# Recognition of translation initiation factor IF-1 by a nanobody

The target was IF-1, a small protein that helps bacterial ribosomes begin translation, here from Candidatus Absconditabacteria. Its site combined hydrophobic residues on β-strands with neighbouring loops rich in acidic side chains.

Target sequence: MSNQDAIVVEGVVEKILGGGDYQIKIDDMDMVVKAYASGKIKKNNIKIIEGDRVQVELNEYDPQKGRIIYRSNISK

Starting nanobody sequence: EVQLVESGGGLVQPGGSLRLSCTASGMTDRIFAMGWYRQAPGNQRELAATIFRGGVLIYADSVKGRFTISRDKNTVYLQMNSLKPEDTAVYYCHLLLPLGPYVNRHYWGQGTQVTVSS

Folding the sequences together gives this model.
């Protein structure tokens, strides 16, 4: 649970990949990552669909994979 | 505060090489990512290459095999070989610095022109 090894970035859901995974385009970095919904997202029954804006936690050792920790109420 | 100092741009012929460098000043021991983005006139800024603190390298498909990114502490380098006219752009140094659990900051250099022309 060390936030020193991770960074939170924002992006938009481009595609639902199946198996609980999502393809996210990260703002300002011209980079696409594969992310799964956090336990909190799942526990709170928050549905994630294409076009949703999300916050994704990245790991410096595997930055092309992430964990969705927040979904914005405003889709754009 | 963090400042980025870029160098290494210029005019070269097709097939030539250039080496870009960018040094971050200030307290930057927590740099998450350093890299290079480029923008040609009329286009959006696009990733060329980035290196993450954990050692992972990401290259745009258009530069793979020709460009090599490397990092030594607060300095990032981009070795550009086999340059093509299509590589002509302003190259911006980029830095991603975490400041807290949900707070991060992007830093951009002023840009350095790379021109590949006969």
């Amino acid at each position: 649970m060390s936030n020193q090894d991770a960074i939170v970035v924002e992006g938009v859901v481009e595609k639902i990949l199946g198996g609980g995974d999502y393809q996210i385009k990260i703002d300002d970095m011209d980079m696409v990552v594969k992310a799964y919904a956090s336990g909190k997202i799942k526990k709170n029954n928050i549905k994630i669909i294409e076009g949703d804006r999300v916050q994704v936690e990245l790991n410096e050792y595997d930055p092309q994979k992430g964990r969705i920790i927040y979904r914005s109420n405003i889709s754009k | 505060e963090v400042q980025l100092v870029e160098s290494g741009g210029g005019l070269v012929q097709p097939g030539g090489s250039l080496r870009l460098s960018c040094t971050a000043s200030g307290m930057t021991d927590r740099i998450f990512a350093m890299g290079w983005y480029r923008q040609a006139p009329g286009n959006q800024r696009e990733l060329a290459a980035t290196i993450f603190r954990g050692g992972v390298l990401i290259y745009a498909d258009s530069v793979k095999g020709r460009f090599t990114i490397s990092r030594d502490k607060n300095t990032v380098y981009l070795q550009m070989n086999s340059l093509k006219p299509e590589d002509t752009a302003v190259y911006y140094c980029h830095l991603l610095l975490p400041l807290g659990p949900y707070v991060n900051r992007h830093y951009w250099g002023q840009g350095t022109q790379v021109t590949v022309s006969s």

No binding measurements entered this account; every structure and outcome was a prediction. Residues are numbered sequentially along each chain, without an antibody numbering scheme.

Initially, the binder's CDR1 and CDR3 loops covered target I7, while CDR2 reached E60, P63 and Q64. Target M29 lay among binder residues Y37, F52, L96 and H106. Each mutant was built from and compared with the reference, the best design up to that point.

## 1. G54F and I58F

In the G54F/I58F mutant, predicted recognition of the target was poorer than in the reference. Within CDR2, F54 rested against target E60 and Y61, which glycine had only grazed, and F58 kept the contact with target Q64. However, binder F52 lost target M29, and binder N104 lost its side-on contact with I7. The added rings may have displaced their neighbours.

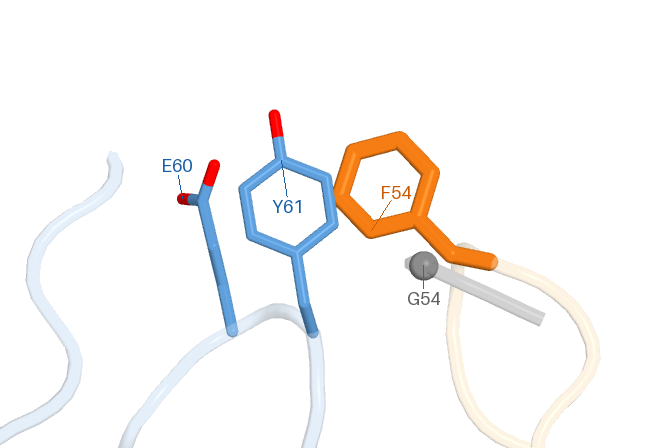
G54F beside target E60 and Y61, with the old side chain in gray, the new one in orange and target residues in blue. Only one of the repeated predictions is pictured each time, with dashes for its possible hydrogen bonds; some don't hold up in repeat predictions, and the text doesn't count them.

## 2. F52V and H106Y

When the binder underwent F52V and H106Y, its complex was predicted to form far less readily. F52 in CDR2 had covered target M29, M31 and P63, and H106 in CDR3 had adjoined target D28 and M29. The mutant could not be placed reliably on the target. Valine may have been too small for that hydrophobic patch, although tyrosine could also have contributed.

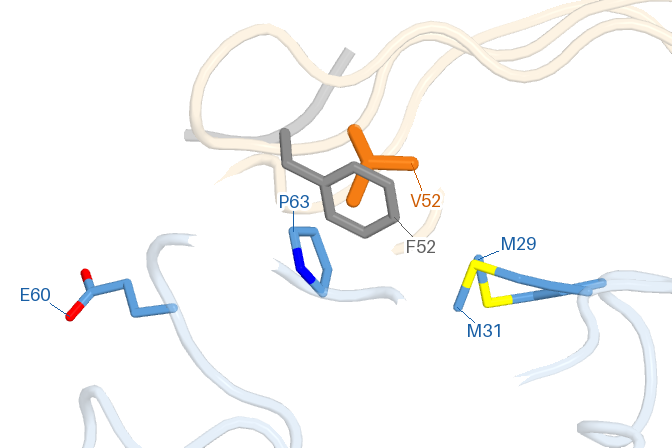
F52V with target M29, M31, E60 and P63.

## 3. Y102L and H106I

With Y102L and H106I applied to CDR3, computed binding went down. L102 retained target V8 but lacked tyrosine's reach to I69, while I106 retained target D28 but lost M29. Both swaps exchanged a flat ring for a branched chain, and either loss of coverage could have mattered.

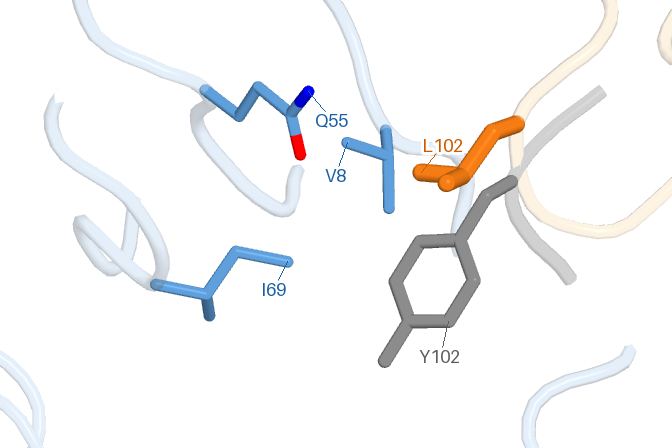
Y102L with target V8, Q55 and I69.

## 4. P98E and Y102R

In the presence of P98E and Y102R, modelled binding appeared enhanced, and this mutant became the reference. The contacts offered little explanation. In CDR3, proline had lain against target I7, whereas E98 approached the like charge of target D5. R102 kept target V8 but gave up I69. Replacing a rigid proline may have relaxed the loop, or arginine may have suited the acidic surface.

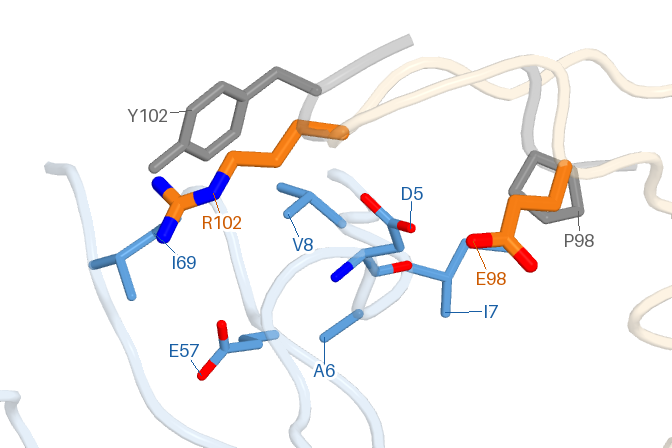
P98E and Y102R with target D5, A6, I7, V8, E57 and I69.

## 5. F52L and R102G

The F52L/R102G mutant was predicted to recognize the target far more poorly than the reference. L52 met target E60 instead of M29, M31 and P63. Without a side chain, G102 lost target V8, and binder I58 also parted from target Q64. Leucine preserved hydrophobicity but apparently could not reproduce the ring's fit, though the glycine might have shared responsibility.

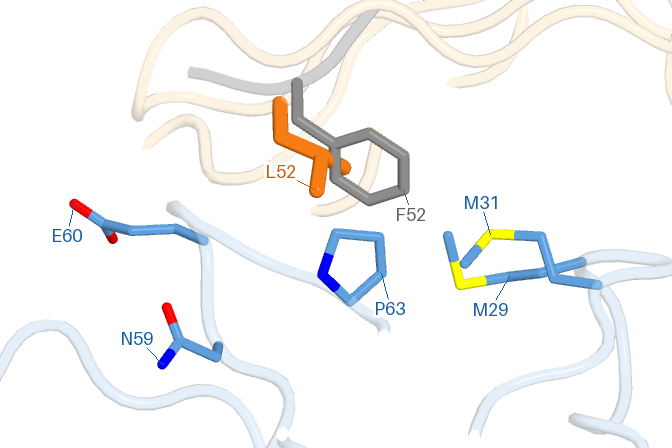
F52L with target M29, M31, N59, E60 and P63.

## 6. F52I and R102Y

After F52I and R102Y, the complex was expected to form much less readily. No dependable binding arrangement emerged, so the new contacts could not be assessed. Tyrosine at 102 had been compatible with the starting complex, which cast more suspicion on isoleucine, whose branched shape differs markedly from phenylalanine's broad face.

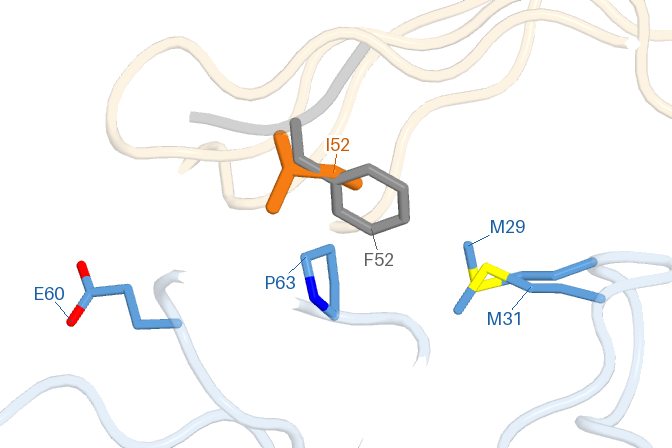
F52I with target M29, M31, E60 and P63.

## 7. F52M and P101A

Applying F52M and P101A sent predicted binding sharply down, and the binder's position on the target was again uncertain. P101 in CDR3 had made no persistent target contact, though it might have shaped the loop. The simpler inference was that even flexible methionine could not replace the ring over target M29, M31 and P63.

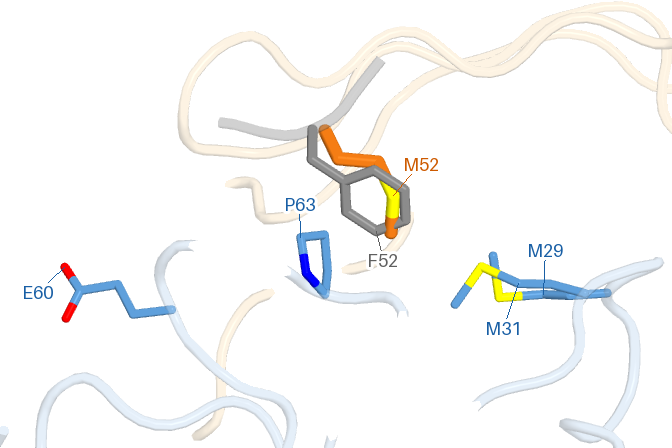
F52M with target M29, M31, E60 and P63.

## 8. V56W and R102Y

With V56W and R102Y present, computed binding appeared diminished. V56 in CDR2 had touched target Y61 and P63. Tryptophan left Y61, spread across D62, P63 and Q64, and hydrogen-bonded to Q64. Y102, like arginine, contacted target V8. The broader contact brought no net benefit, perhaps because it fitted poorly or because losing arginine outweighed it.

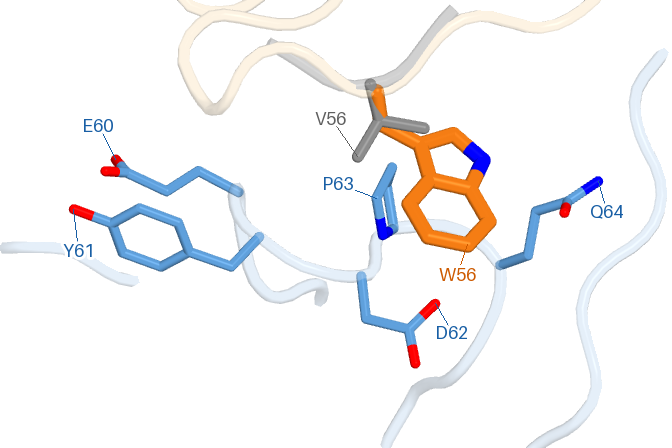
V56W along target E60, Y61, D62, P63 and Q64.

## 9. P101H and R102K

In the P101H/R102K mutant, predicted recognition was about equal to that of the reference, which was retained. Neither residue at 101 engaged the target steadily. K102 kept target V8 and formed a salt bridge with E57, but also approached the positive R67, while binder H106 lost target D28. These gains and losses may have cancelled.

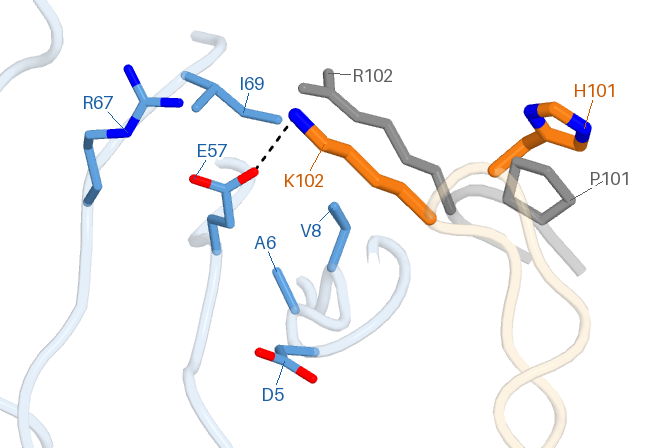
P101H and R102K with target D5, A6, V8, E57, R67 and I69.

## 10. V103G

Once the binder underwent V103G, its complex was predicted to form more readily, and the swap was carried forward. Valine had made no lasting target contact, and glycine merely brushed target I7. So small a contact hardly explained the gain. Glycine's backbone freedom may instead have helped CDR3 settle against the target strand.

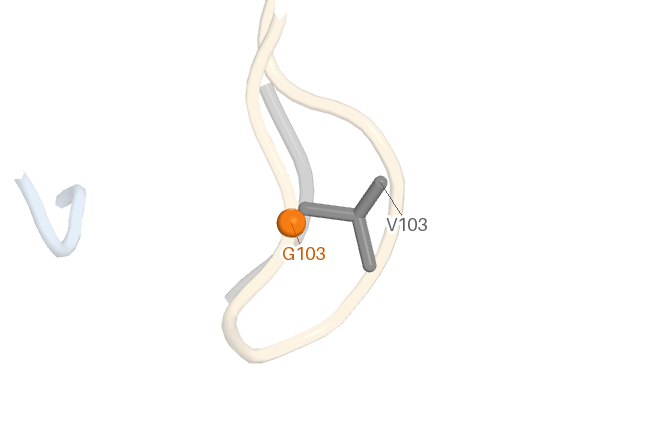
V103G, with no target residue near enough to be drawn.

## 11. E98P

When E98P was applied, modelled binding fell steeply. Glutamate had lightly touched target Q4, A6 and I7, and the restored proline skimmed D5 and I7. Binder F32 lost target A6, while binder R53 gained a hydrogen bond to the target's D5 backbone. This single swap showed that glutamate was preferred in the current loop. The modest contact changes left the reason unclear, though proline's backbone constraint was a plausible cause.

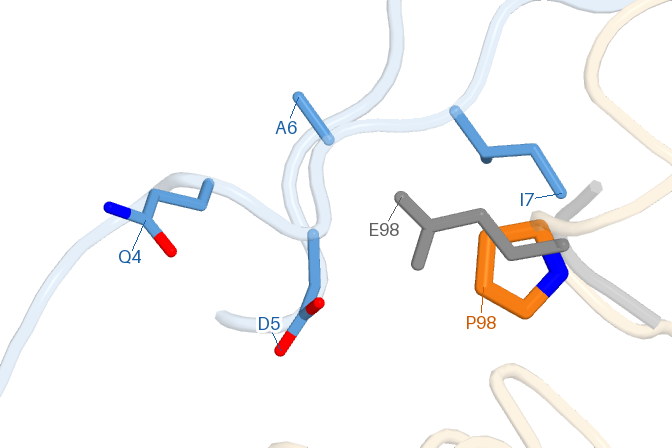
E98P with target Q4, D5, A6 and I7.

## 12. R53L and L97K

In the presence of R53L and L97K, predicted binding appeared greatly diminished. R53 in CDR2 had formed a salt bridge with target E60 and a hydrogen bond to the Q4 backbone. Leucine still touched E60 but could supply neither interaction. Position 97 in CDR3 remained only marginally in contact with target I7, making the lost arginine the likelier cause.

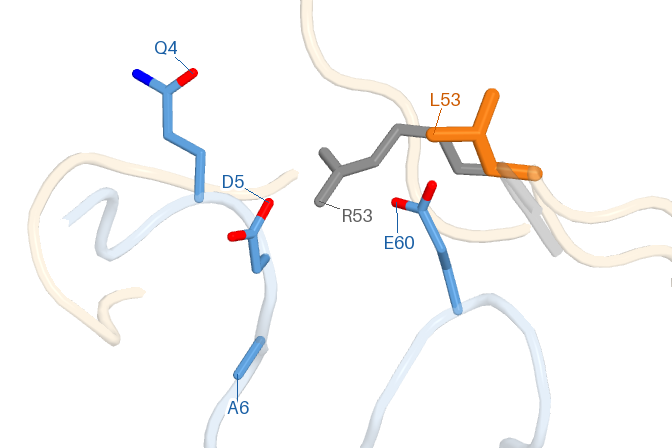
R53L with target Q4, D5, A6 and E60.

## 13. F32Y and E98V

For the F32Y/E98V mutant, computed recognition was far poorer than for the reference. F32 in CDR1 had lain against target A6, I7 and E60. Tyrosine kept I7, shifted towards L58 and P63, and hydrogen-bonded to the N59 backbone, while V98 met target D5 and I7. Binder G54 lost its backbone hydrogen bond to target E60, and binder V56 left Y61. Accommodating the hydroxyl may have disturbed CDR2, although removing glutamate could also have been costly.

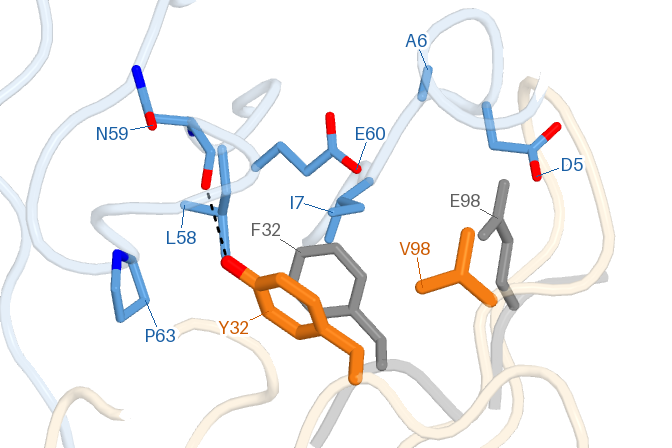
F32Y and E98V with target D5, A6, I7, L58, N59, E60 and P63.

## 14. A33L and R105E

Following A33L and R105E, the complex was expected to form less readily. L33 in CDR1 pressed against target M29, which alanine had scarcely reached, but binder F52 and H94 both lost that methionine. Leucine may thus have crowded an occupied space. Position 105 in CDR3 stayed clear of the target, though its new negative charge might have been unfavourable near an acidic site.

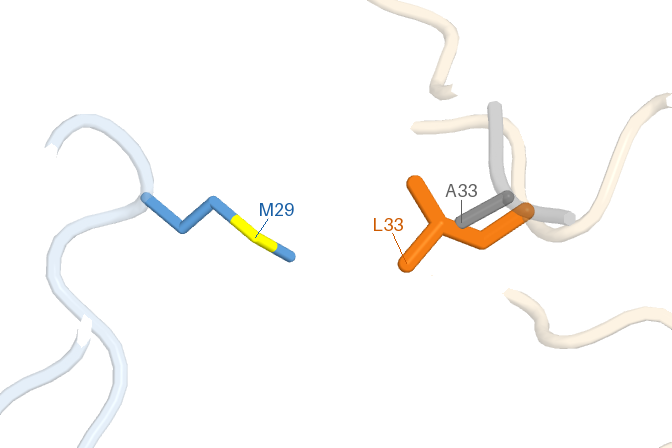
A33L beside target M29.

## 15. G54K and H94M

With G54K and H94M applied, predicted binding dropped substantially. K54 contacted target E60 and Y61 and formed a salt bridge with E60, but glycine's backbone hydrogen bond to E60 disappeared. At the base of CDR3, M94 made only glancing contact with target M29, against which histidine had rested. The new charge pair apparently could not compensate for the close fit lost at these positions.

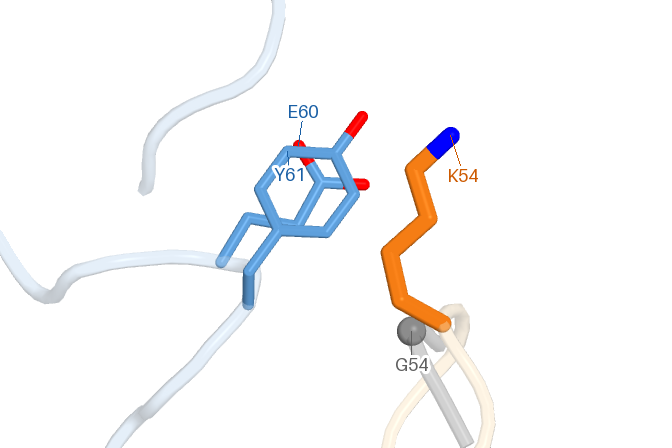
G54K beside target E60 and Y61.

## 16. R53F and L96F

With R53F and L96F present, modelled binding appeared diminished. F53 had no stable target contact, forfeiting arginine's interactions with Q4 and E60, and binder G54 also lost its hydrogen bond to E60. In CDR3, F96 added target V9 to leucine's contacts with I7 and M29. Any benefit from this wider hydrophobic coverage was probably outweighed by the lost polar interactions.

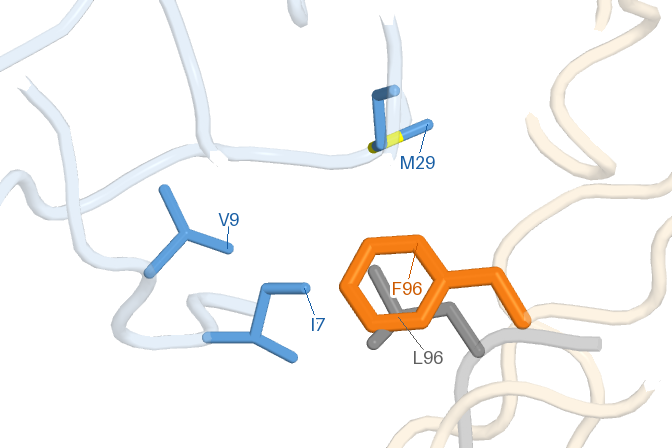
L96F with target I7, V9 and M29.

## 17. L57I and N104S

In the L57I/N104S mutant, predicted recognition improved over the reference, and both swaps were kept. Neither residue at 57 in CDR2 engaged the target steadily. In CDR3, S104 preserved asparagine's contact with target I7 and its hydrogen bond to the V8 backbone, while binder L96 gained target V9. The shorter serine may have drawn the loop closer, but the swaps were not tested separately.

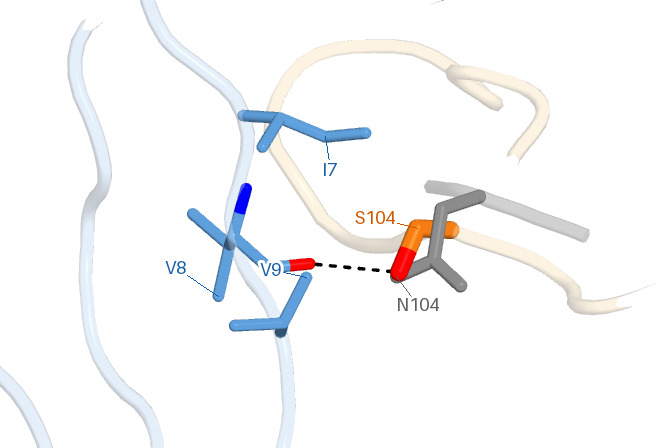
N104S with target I7, V8 and V9.

## What the predictions favoured

The best design combined L57I, P98E, Y102R, V103G and N104S. It was predicted to bind far better than the starting nanobody, with a confidently modelled interface.

Final nanobody sequence: EVQLVESGGGLVQPGGSLRLSCTASGMTDRIFAMGWYRQAPGNQRELAATIFRGGVIIYADSVKGRFTISRDKNTVYLQMNSLKPEDTAVYYCHLLLELGPRGSRHYWGQGTQVTVSS

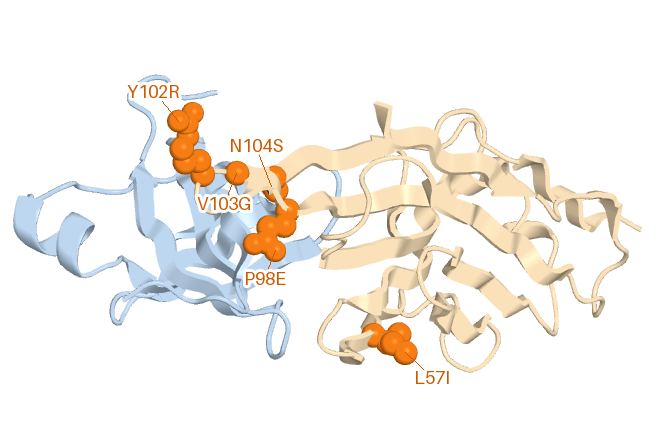
The final complex, with the target in pale blue, the binder in pale orange and side chains that differ from the start as orange spheres.

The predictions favoured hydrophobic coverage of target I7 and M29, bordered by polar interactions. Binder F32 and L96 covered I7, while F52 spanned M29, M31 and P63. Binder H94 and H106 flanked M29, and framework residues Y37 and L47 hydrogen-bonded to the target's M29–D30 segment.

Target E60 was best served by a positive arginine at binder position 53 and a glycine at 54. Along the target's I7–V9 strand, the preferred CDR3 had glutamate at 98, glycine at 103 and a small hydrogen-bonding residue at 104, with arginine or lysine acceptable at 102.

The predictions argued against proline at 98 and, less directly because the swaps were paired, against non-aromatic residues at 52, hydrophobic residues at 53 and added bulk at 32, 33, 54 or 56. Extra contacts tended not to help when they came at the expense of those already holding the target.